The binder, an antibody Fv, covers a surface of helices and adjoining loops on 5-carboxymethyl-2-hydroxymuconate isomerase from Moraxella, where charged, polar and nonpolar side chains lie close together.

Target sequence: MPQVIIELAPSVKASEQAVLTAVNQALDDSGVFRLSDIKSRLYRPEFCLVGDGTMPQGFVYVKVAIMAGRSDEIKANLAECVMTALKNLLSADNPDIQYGVEVVDLAGYLKG

Starting design: VH: QVQLQQSGAELVRPGTSVKISCKASGYEFPDYRYGWVKQRPGHGLEWIGDIIPMDDYINYNEKFKGKATLTADTSSSTAYMQLSSLTSEDSAVYFCATSYKLGKYWGQGTTLTVSS VL: DIQMTQSSSSFSVSLGDRTTITCKASEDIIGFIAWFQQKPGNAPRLLISGAPQLSTGVPSRFSGSGSGKDYTLSITSLQTEDVATYYCQQRLGDPRTFGGGTKLEIK

Folding the sequences together gives this model.
């Protein structure tokens, strides 16, 4: 049951819906989930700072939290799928942004 | 090498059942989705349903509920589809596909002929 | 069910030409689409999913585009091996549904 948080720096040129679709499509294409089980949300923080402000300030961060029990190989593949989708979508309009994708196990998770 | 190998062609009578197998090799079988697709001339491709062996969840196209039953055997890395109460409308080629590697891998197809 | 419509059932095209195949969804599928190629006697082959990611081994002359309800598959510089039937599939709704197919033939 993937819970997905996307943080998109204010300066990144992107449609929020396009980013959400690309991430969910990549996770569905990984084949280990059903699309209907993927819950994604995107935030554009009002204020961000990279380092001391003198370097490029654009970034995207995606955290994918999944039920425990998947192998490290599966988690690495999930991160790669999301990373590839983000770069394909964003790199042309955003040549200087940084990308981060993290896949973690949910801890103490109860589904209702 | 990644492969999905389906069971061979079936010739069966109306009213019987058939079980088509789809054996996976070359990757972590239970983590991925196994989908089934029906193809008849004039009807295109129809998605029947899918199963993720690691989960307890099986998703059916409503059109095929009661007709198709999807199962999986992790010990043999094999997905199965049973078709029941067969009629001539069930005569088709049936494909299995895995979601592994973006759904790149499909079985070779199983031709089912339902004839009196 | 989300209906997928491929308005042309067949095209005749010349080698080296650019061709496009269109697919219309009955409702907005927000980019959850895939394109398949199928040759007689073979299983369908995935060409493109979603934000146009080519499947491994698919030539770069294939591309996908579109949004909302309207999607296209483009083939530039058509080759003889591209003679096939092409299907779109929506992956947003249950059941997943395919278009009726578009057959490409060589003039």
């Amino acid at each position: 049951m993937p819970q997905v948080i996307i943080e998109l720096a204010p300066s990144v040129k992107a449609s929020e819906q396009a980013v959400l679709t690309a991430v969910n499509q990549a996770l569905d294409d990984s084949g280990v989930f059903r699309l209907s089980d993927i819950k994604s949300r995107l935030y554009r923080p009002e204020f961000c700072l990279v380092g001391d402000g003198t370097m490029p300030q654009g970034f995207v961060y995606v955290k994918v939290a999944i039920m425990a029990g998947r192998s490290d190989e599966i988690k690495a593949n999930l991160a790669e799928c999301v990373m590839t989708a983000l770069k394909n979508l964003l790199s042309a309009d955003n040549p200087d942004i940084q990308y981060g994708v993290e896949v973690v196990d949910l801890a103490g998770y109860l589904k209702g | 090498q990644v492969q999905l190998q389906q069971s061979g062609a079936e010739l069966v009578r109306p009213g019987t059942s058939v079980k088509i197998s789809c054996k996976a090799s070359g990757y972590e079988f239970p983590d991925y989705r196994y989908g089934w697709v029906k193809q008849r001339p004039g009807h295109g491709l129809e998605w029947i349903g899918d199963i993720i062996p690691m989960d307890d969840y099986i998703n059916y196209n409503e059109k095929f509920k009661g007709k198709a039953t999807l199962t999986a055997d992790t010990s043999s890395s094999t997905a199965y589809m049973q078709l029941s109460s067969l009629t001539s409308e069930d005569s088709a080629v049936y494909f299995c596909a895995t979601s592994y590697k973006l759904g790149k891998y499909w079985g070779q197809g199983t031709t089912l002929t339902v004839s009196s | 069910d989300i209906q997928m419509t491929q308005s042309s059932s067949s095209f005749s095209v010349s080698l080296g030409d650019r061709t496009t195949i269109t697919c219309k969804a009955s409702e907005d599928i927000i980019g959850f689409i895939a394109w398949f190629q199928q040759k007689p006697g073979n299983a369908p082959r995935l060409l493109i999913s979603g934000a146009p990611q080519l499947s491994t081994g698919v030539p770069s002359r294939f591309s996908g585009s579109g949004s909302g309800k309207d999607y296209t598959l483009s083939i530039t510089s058509l080759q003889t091996e591209d003679v096939a039937t092409y299907y779109c599939q929506q992956r947003l709704g249950d059941p997943r549904t395919f278009g009726g197919g578009t057959k490409l033939e060589i003039k």

All structures and binding outcomes here are computed, not measured. Numbering is sequential along each chain, and residues without a heavy-chain or light-chain label belong to the target. Each variant is built on and compared with the baseline, the best design so far.

## Variant 1

Is heavy-chain K101L likely to hurt the interaction with the target?

Prediction: No, it should help greatly, and it joins the baseline. The lysine in CDR-H3 has no stable partner, whereas leucine rests against target Asn77, and neighboring heavy-chain Leu102 gains contact with Cys81 and Thr84. Better packing along this helix seems to outweigh polar bonds lost at Arg34 and Gly31.

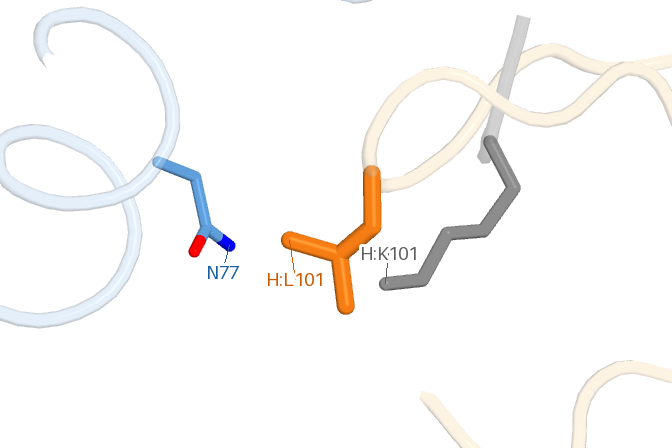
Heavy-chain K101L beside target Asn77, with the old side chain gray, the new one orange and the target blue. Dashes in these pictures mark polar contacts in a single prediction; the text counts only contacts that most of the models share.

## Variant 2

What does heavy-chain S99K do to the strength of the complex?

Prediction: It is expected to weaken it, so the baseline stays. The CDR-H3 serine only grazes target Asp29, Ser30 and Gly31. Lysine forms salt bridges with Asp28 and Asp29, but heavy-chain Arg33 loses its packing against Gly31, suggesting that the longer side chain disturbs a close fit.

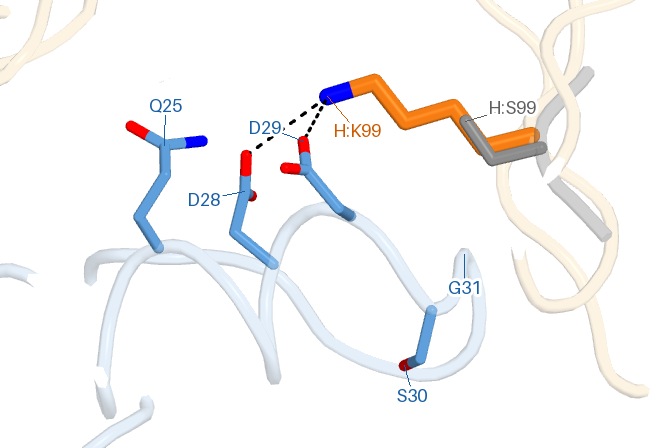
Heavy-chain S99K with target Gln25, Asp28, Asp29, Ser30 and Gly31.

## Variant 3

Is binding enhanced by light-chain F32Q?

Prediction: No, modelled binding is greatly diminished, and the mutation is dropped. The CDR-L1 phenylalanine lies across target Thr21, Asn24, Gln25 and Leu35. With glutamine, the binder cannot be placed reliably, perhaps because a flexible amide cannot replace the broad ring.

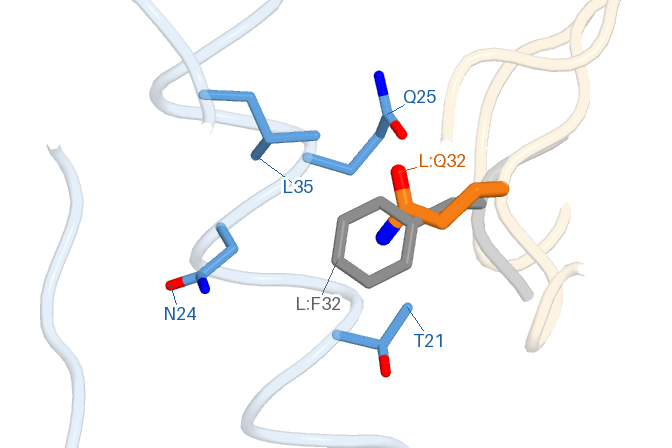
Light-chain F32Q with target Thr21, Asn24, Gln25 and Leu35.

## Variant 4

Does the heavy-chain Y100Q variant bind better or worse than the baseline?

Prediction: Neither; it should bind about the same, and the baseline stands. Both side chains make only glancing contact from CDR-H3. Nearby, new hydrogen bonds to target Asp29 and Ser30 and packing against Leu78 may offset packing lost at Gly31 and Thr84.

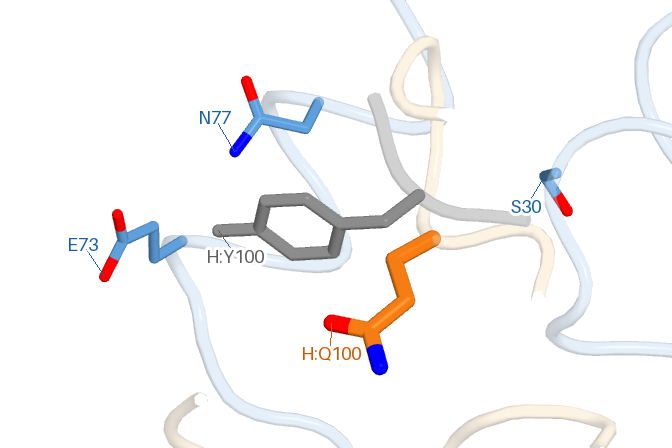
Heavy-chain Y100Q with target Ser30, Glu73 and Asn77.

## Variant 5

Does the variant with heavy-chain Y32D and Y100F bind less well than the baseline?

Prediction: Yes, it is expected to bind far less well, and neither mutation is kept. No reliable binding arrangement emerges. Aspartate replaces a CDR-H1 ring that covers target Gly31 and Val32, while the CDR-H3 change removes only a hydroxyl. Charge against a nonpolar patch is the likelier cause, though the pairing prevents a firm attribution.

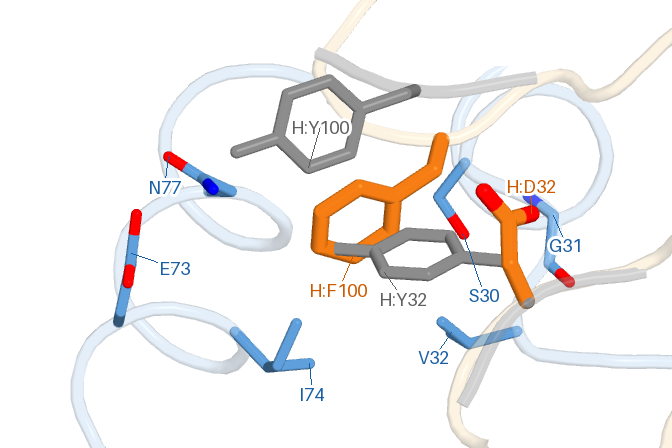
Heavy-chain Y32D and Y100F with target Ser30, Gly31, Val32, Glu73, Ile74 and Asn77.

## Variant 6

Are heavy-chain Y32F and light-chain F32Y together likely to hurt the interaction?

Prediction: No, it probably stays the same, and the baseline is retained. The heavy-chain ring still covers target Gly31 and Val32 and also reaches Ile74. The light-chain ring keeps its packing and adds a hydrogen bond to Asn24. The rings appear to matter more than their hydroxyls.

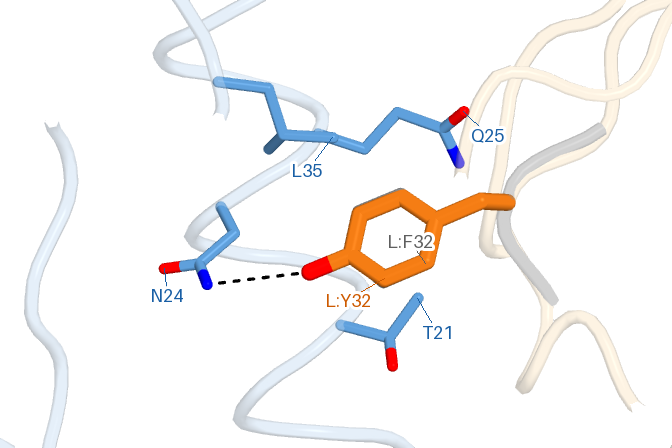
Light-chain F32Y with target Thr21, Asn24, Gln25 and Leu35.

## Variant 7

What do heavy-chain D31Y and light-chain Q53L do to the strength of the complex?

Prediction: They are expected to strengthen it, and both enter the baseline. In CDR-H1, tyrosine trades a salt bridge with target Arg70 for packing against it, keeping contact with Ile74. In CDR-L2, leucine gives up a hydrogen bond to the Ala85 backbone and leans on Asn88. Either exchange of a polar bond for surface contact could explain the gain.

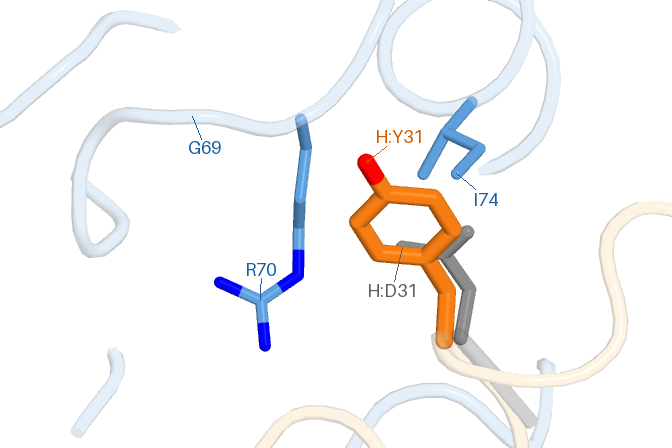
Heavy-chain D31Y with target Gly69, Arg70 and Ile74.

## Variant 8

Is binding enhanced by heavy-chain Y31F with light-chain S49L?

Prediction: No, computed binding is diminished, so both are discarded. Phenylalanine preserves the packing against target Arg70 and Ile74. Leucine touches Gln25 and Asp29 but cannot make the framework serine's hydrogen bonds to them, which may account for the loss.

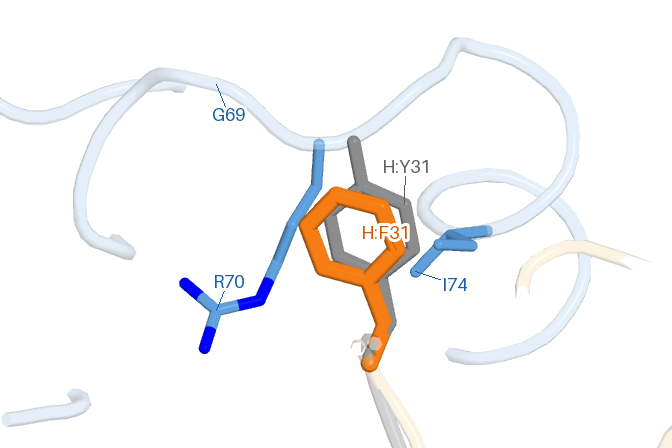
Heavy-chain Y31F with target Gly69, Arg70 and Ile74.

## Variant 9

Does the variant combining heavy-chain Y31F with light-chain L53D bind the target better or worse than the baseline?

Prediction: Worse; modelled binding drops, and the baseline holds. Phenylalanine again keeps its packing, now including target Gly69. Aspartate loses the leucine's contact with Asn88, and heavy-chain Leu102 loses Cys81 and Thr84. A looser hold on that helix is a plausible cause, although neither mutation is tested alone.

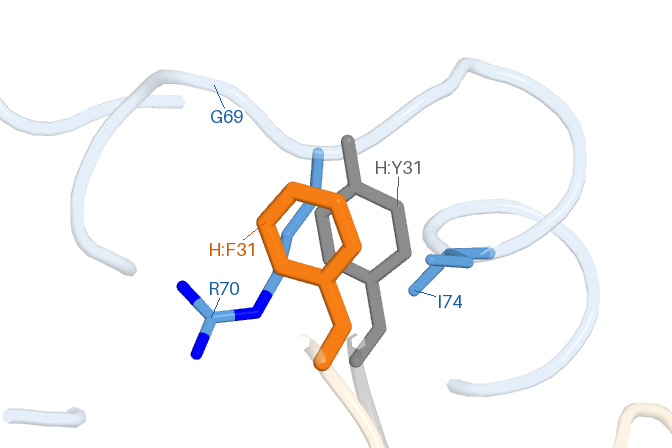
Heavy-chain Y31F beside target Gly69, Arg70 and Ile74.

## Variant 10

Does the heavy-chain R33I variant bind less well than the baseline?

Prediction: No, it should bind better, and it becomes the baseline. This CDR-H1 position loses its salt bridge to target Asp28 and its hydrogen bonds to the Asp28 and Phe33 backbones. Isoleucine keeps the backbone-to-backbone bond with Gly31 and packs against that residue, while heavy-chain Tyr32 reaches Ile74 and heavy-chain Leu101 reaches Glu80. A compact nonpolar side chain may let the loops settle more snugly.

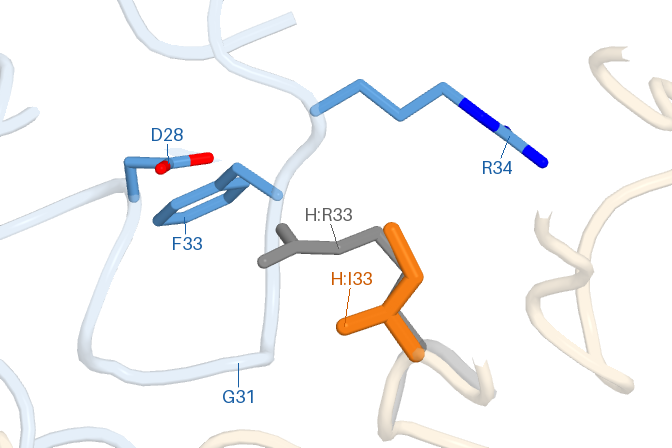
Heavy-chain R33I with target Asp28, Gly31, Phe33 and Arg34.

## Variant 11

Are light-chain I33L and R91Q likely to hurt the interaction?

Prediction: Yes, they likely do, and neither is carried forward. The CDR-L1 residue only brushes target Gln25 in either form. In CDR-L3, glutamine replaces a salt bridge to Asp29 with a hydrogen bond to Gln25, and contacts elsewhere with Asn77, Glu80 and Asn88 disappear. The lost charge pairing is the more probable cause.

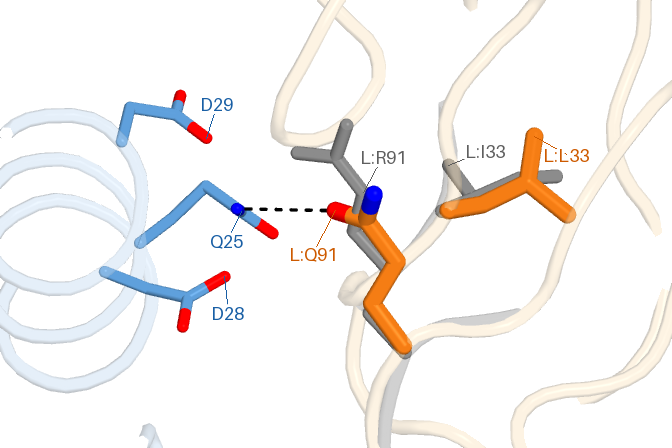
Light-chain I33L and R91Q with target Gln25, Asp28 and Asp29.

## Variant 12

What does heavy-chain Y32H do to the strength of the complex?

Prediction: It is expected to weaken it sharply, so tyrosine stays. Tyrosine spans target Gly31, Val32 and Ile74, while histidine reaches only Val32. CDR-H3 also loses packing at Glu80 and a backbone bond to Asp29. This patch seems to need a larger, less polar ring.

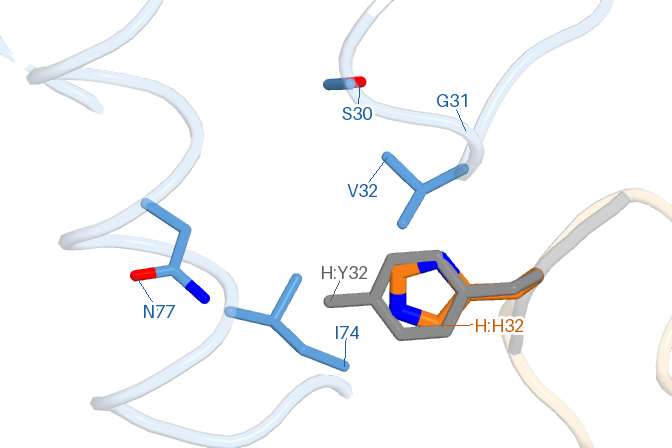
Heavy-chain Y32H with target Ser30, Gly31, Val32, Ile74 and Asn77.

## Variant 13

Is binding enhanced by heavy-chain I52E?

Prediction: No, computed binding falls, and the baseline is unchanged. The CDR-H2 isoleucine sits against target Phe33 and Arg34. Glutamate gains a salt bridge with Arg34 but loses Phe33 and approaches the negative Asp37. Heavy-chain Asp55 also loses its own bridge to Arg34, so the new charge probably adds little to offset these costs.

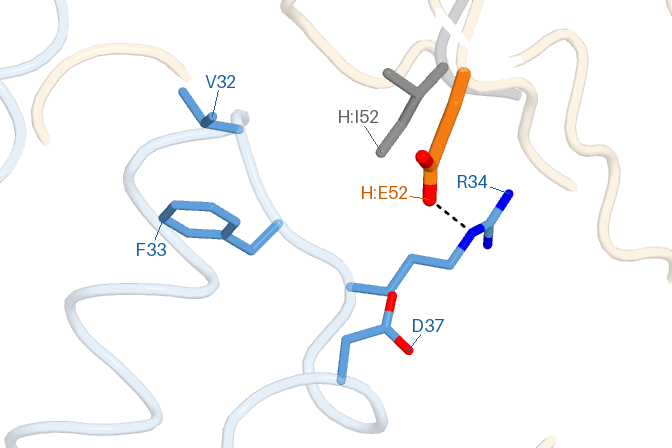
Heavy-chain I52E with target Val32, Phe33, Arg34 and Asp37.

## Variant 14

Does the variant with heavy-chain G103N and light-chain L92S bind better or worse than the baseline?

Prediction: Better; modelled binding improves, and both are kept. Asparagine in CDR-H3 skims target Asp29 just as glycine does, and serine in CDR-L3 loses the leucine's faint contact with Leu35. These contacts do not explain the gain.

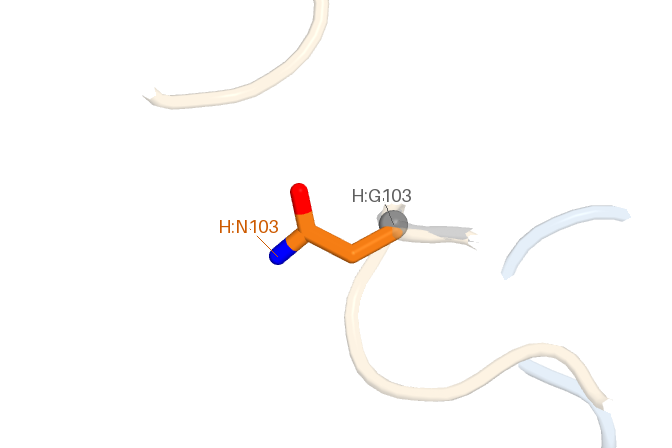
Heavy-chain G103N, with no target residue near enough to be drawn.

## Variant 15

Does the variant with heavy-chain D55F and light-chain S49Y bind less well than the baseline?

Prediction: Yes, it should bind far less well, and both are dropped. Phenylalanine in CDR-H2 meets target Arg70 but forfeits the salt bridge to Arg34, and heavy-chain Ile52 loses Phe33 and Arg34. Tyrosine replaces the serine's hydrogen bond to Asp29 and packing against Gln25 with glancing contacts. The lost charge, the added bulk or both may be responsible.

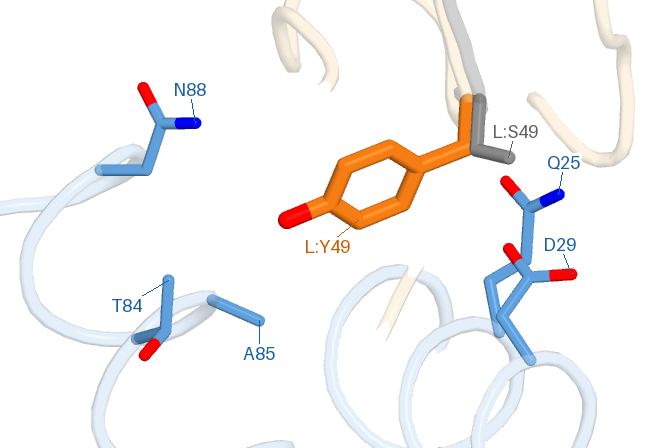
Light-chain S49Y with target Gln25, Asp29, Thr84, Ala85 and Asn88.

## Variant 16

Are heavy-chain Y31F and I33P likely to hurt the interaction?

Prediction: Yes, they are expected to hurt it badly, and the baseline remains. Phenylalanine lacks the hydrogen bond that tyrosine makes to the target Gly69 backbone in this baseline. Proline still touches Gly31 but, having no amide hydrogen, cannot donate a backbone hydrogen bond. Losing these bonds may unseat CDR-H1, and neighboring contacts with Phe33, Arg34 and Ile74 also disappear.

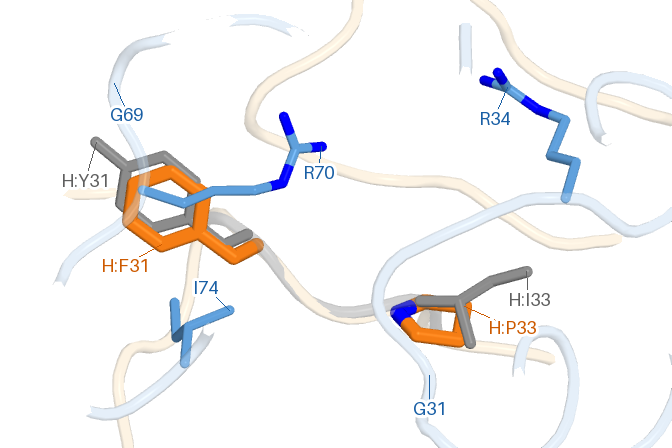
Heavy-chain Y31F and I33P with target Gly31, Arg34, Gly69, Arg70 and Ile74.

## The resulting design

Variant 14 is the best overall, with far better predicted binding than the start. It carries heavy-chain D31Y, R33I, K101L and G103N, and light-chain Q53L and L92S.

Final design: VH: QVQLQQSGAELVRPGTSVKISCKASGYEFPYYIYGWVKQRPGHGLEWIGDIIPMDDYINYNEKFKGKATLTADTSSSTAYMQLSSLTSEDSAVYFCATSYLLNKYWGQGTTLTVSS VL: DIQMTQSSSSFSVSLGDRTTITCKASEDIIGFIAWFQQKPGNAPRLLISGAPLLSTGVPSRFSGSGSGKDYTLSITSLQTEDVATYYCQQRSGDPRTFGGGTKLEIK

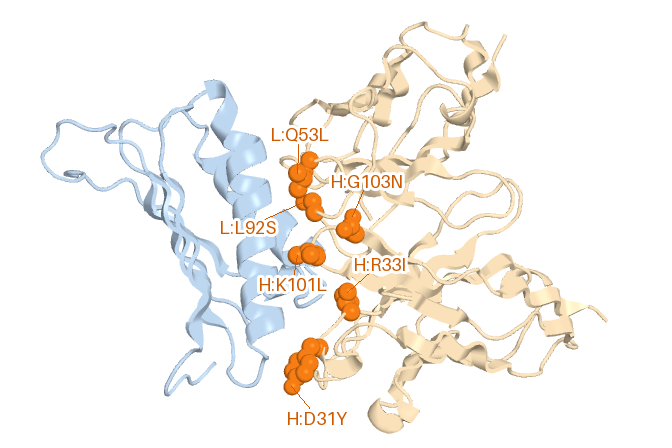
The final complex, with the target pale blue, the binder pale orange and the mutated side chains as orange spheres.

## What this target wants

The predictions favor large aromatic rings at heavy-chain position 32, over target Gly31, Val32 and Ile74, and at light-chain position 32, over Thr21, Asn24, Gln25 and Leu35. They also favor nonpolar packing from heavy-chain Ile33 against Gly31, with its backbone bond intact, from heavy-chain Ile52 against Phe33 and Arg34, and from heavy-chain Leu101 and Leu102 along the helix bearing Asn77. Heavy-chain Tyr31 and light-chain Leu53 are favored as a pair.

Evidence from paired mutations supports keeping light-chain Arg91 and the small, polar light-chain Ser49 beside target Asp29, and heavy-chain Asp55 beside Arg34. Salt bridges from heavy-chain Asp50 to Arg34 and light-chain Arg96 to Asp28 are present but untested.

The predictions argue against polar replacements for the central rings and, less certainly, against bulk at light-chain position 49 or proline at heavy-chain position 33. They also discourage adding a salt bridge at the expense of existing packing, as heavy-chain S99K and I52E both do.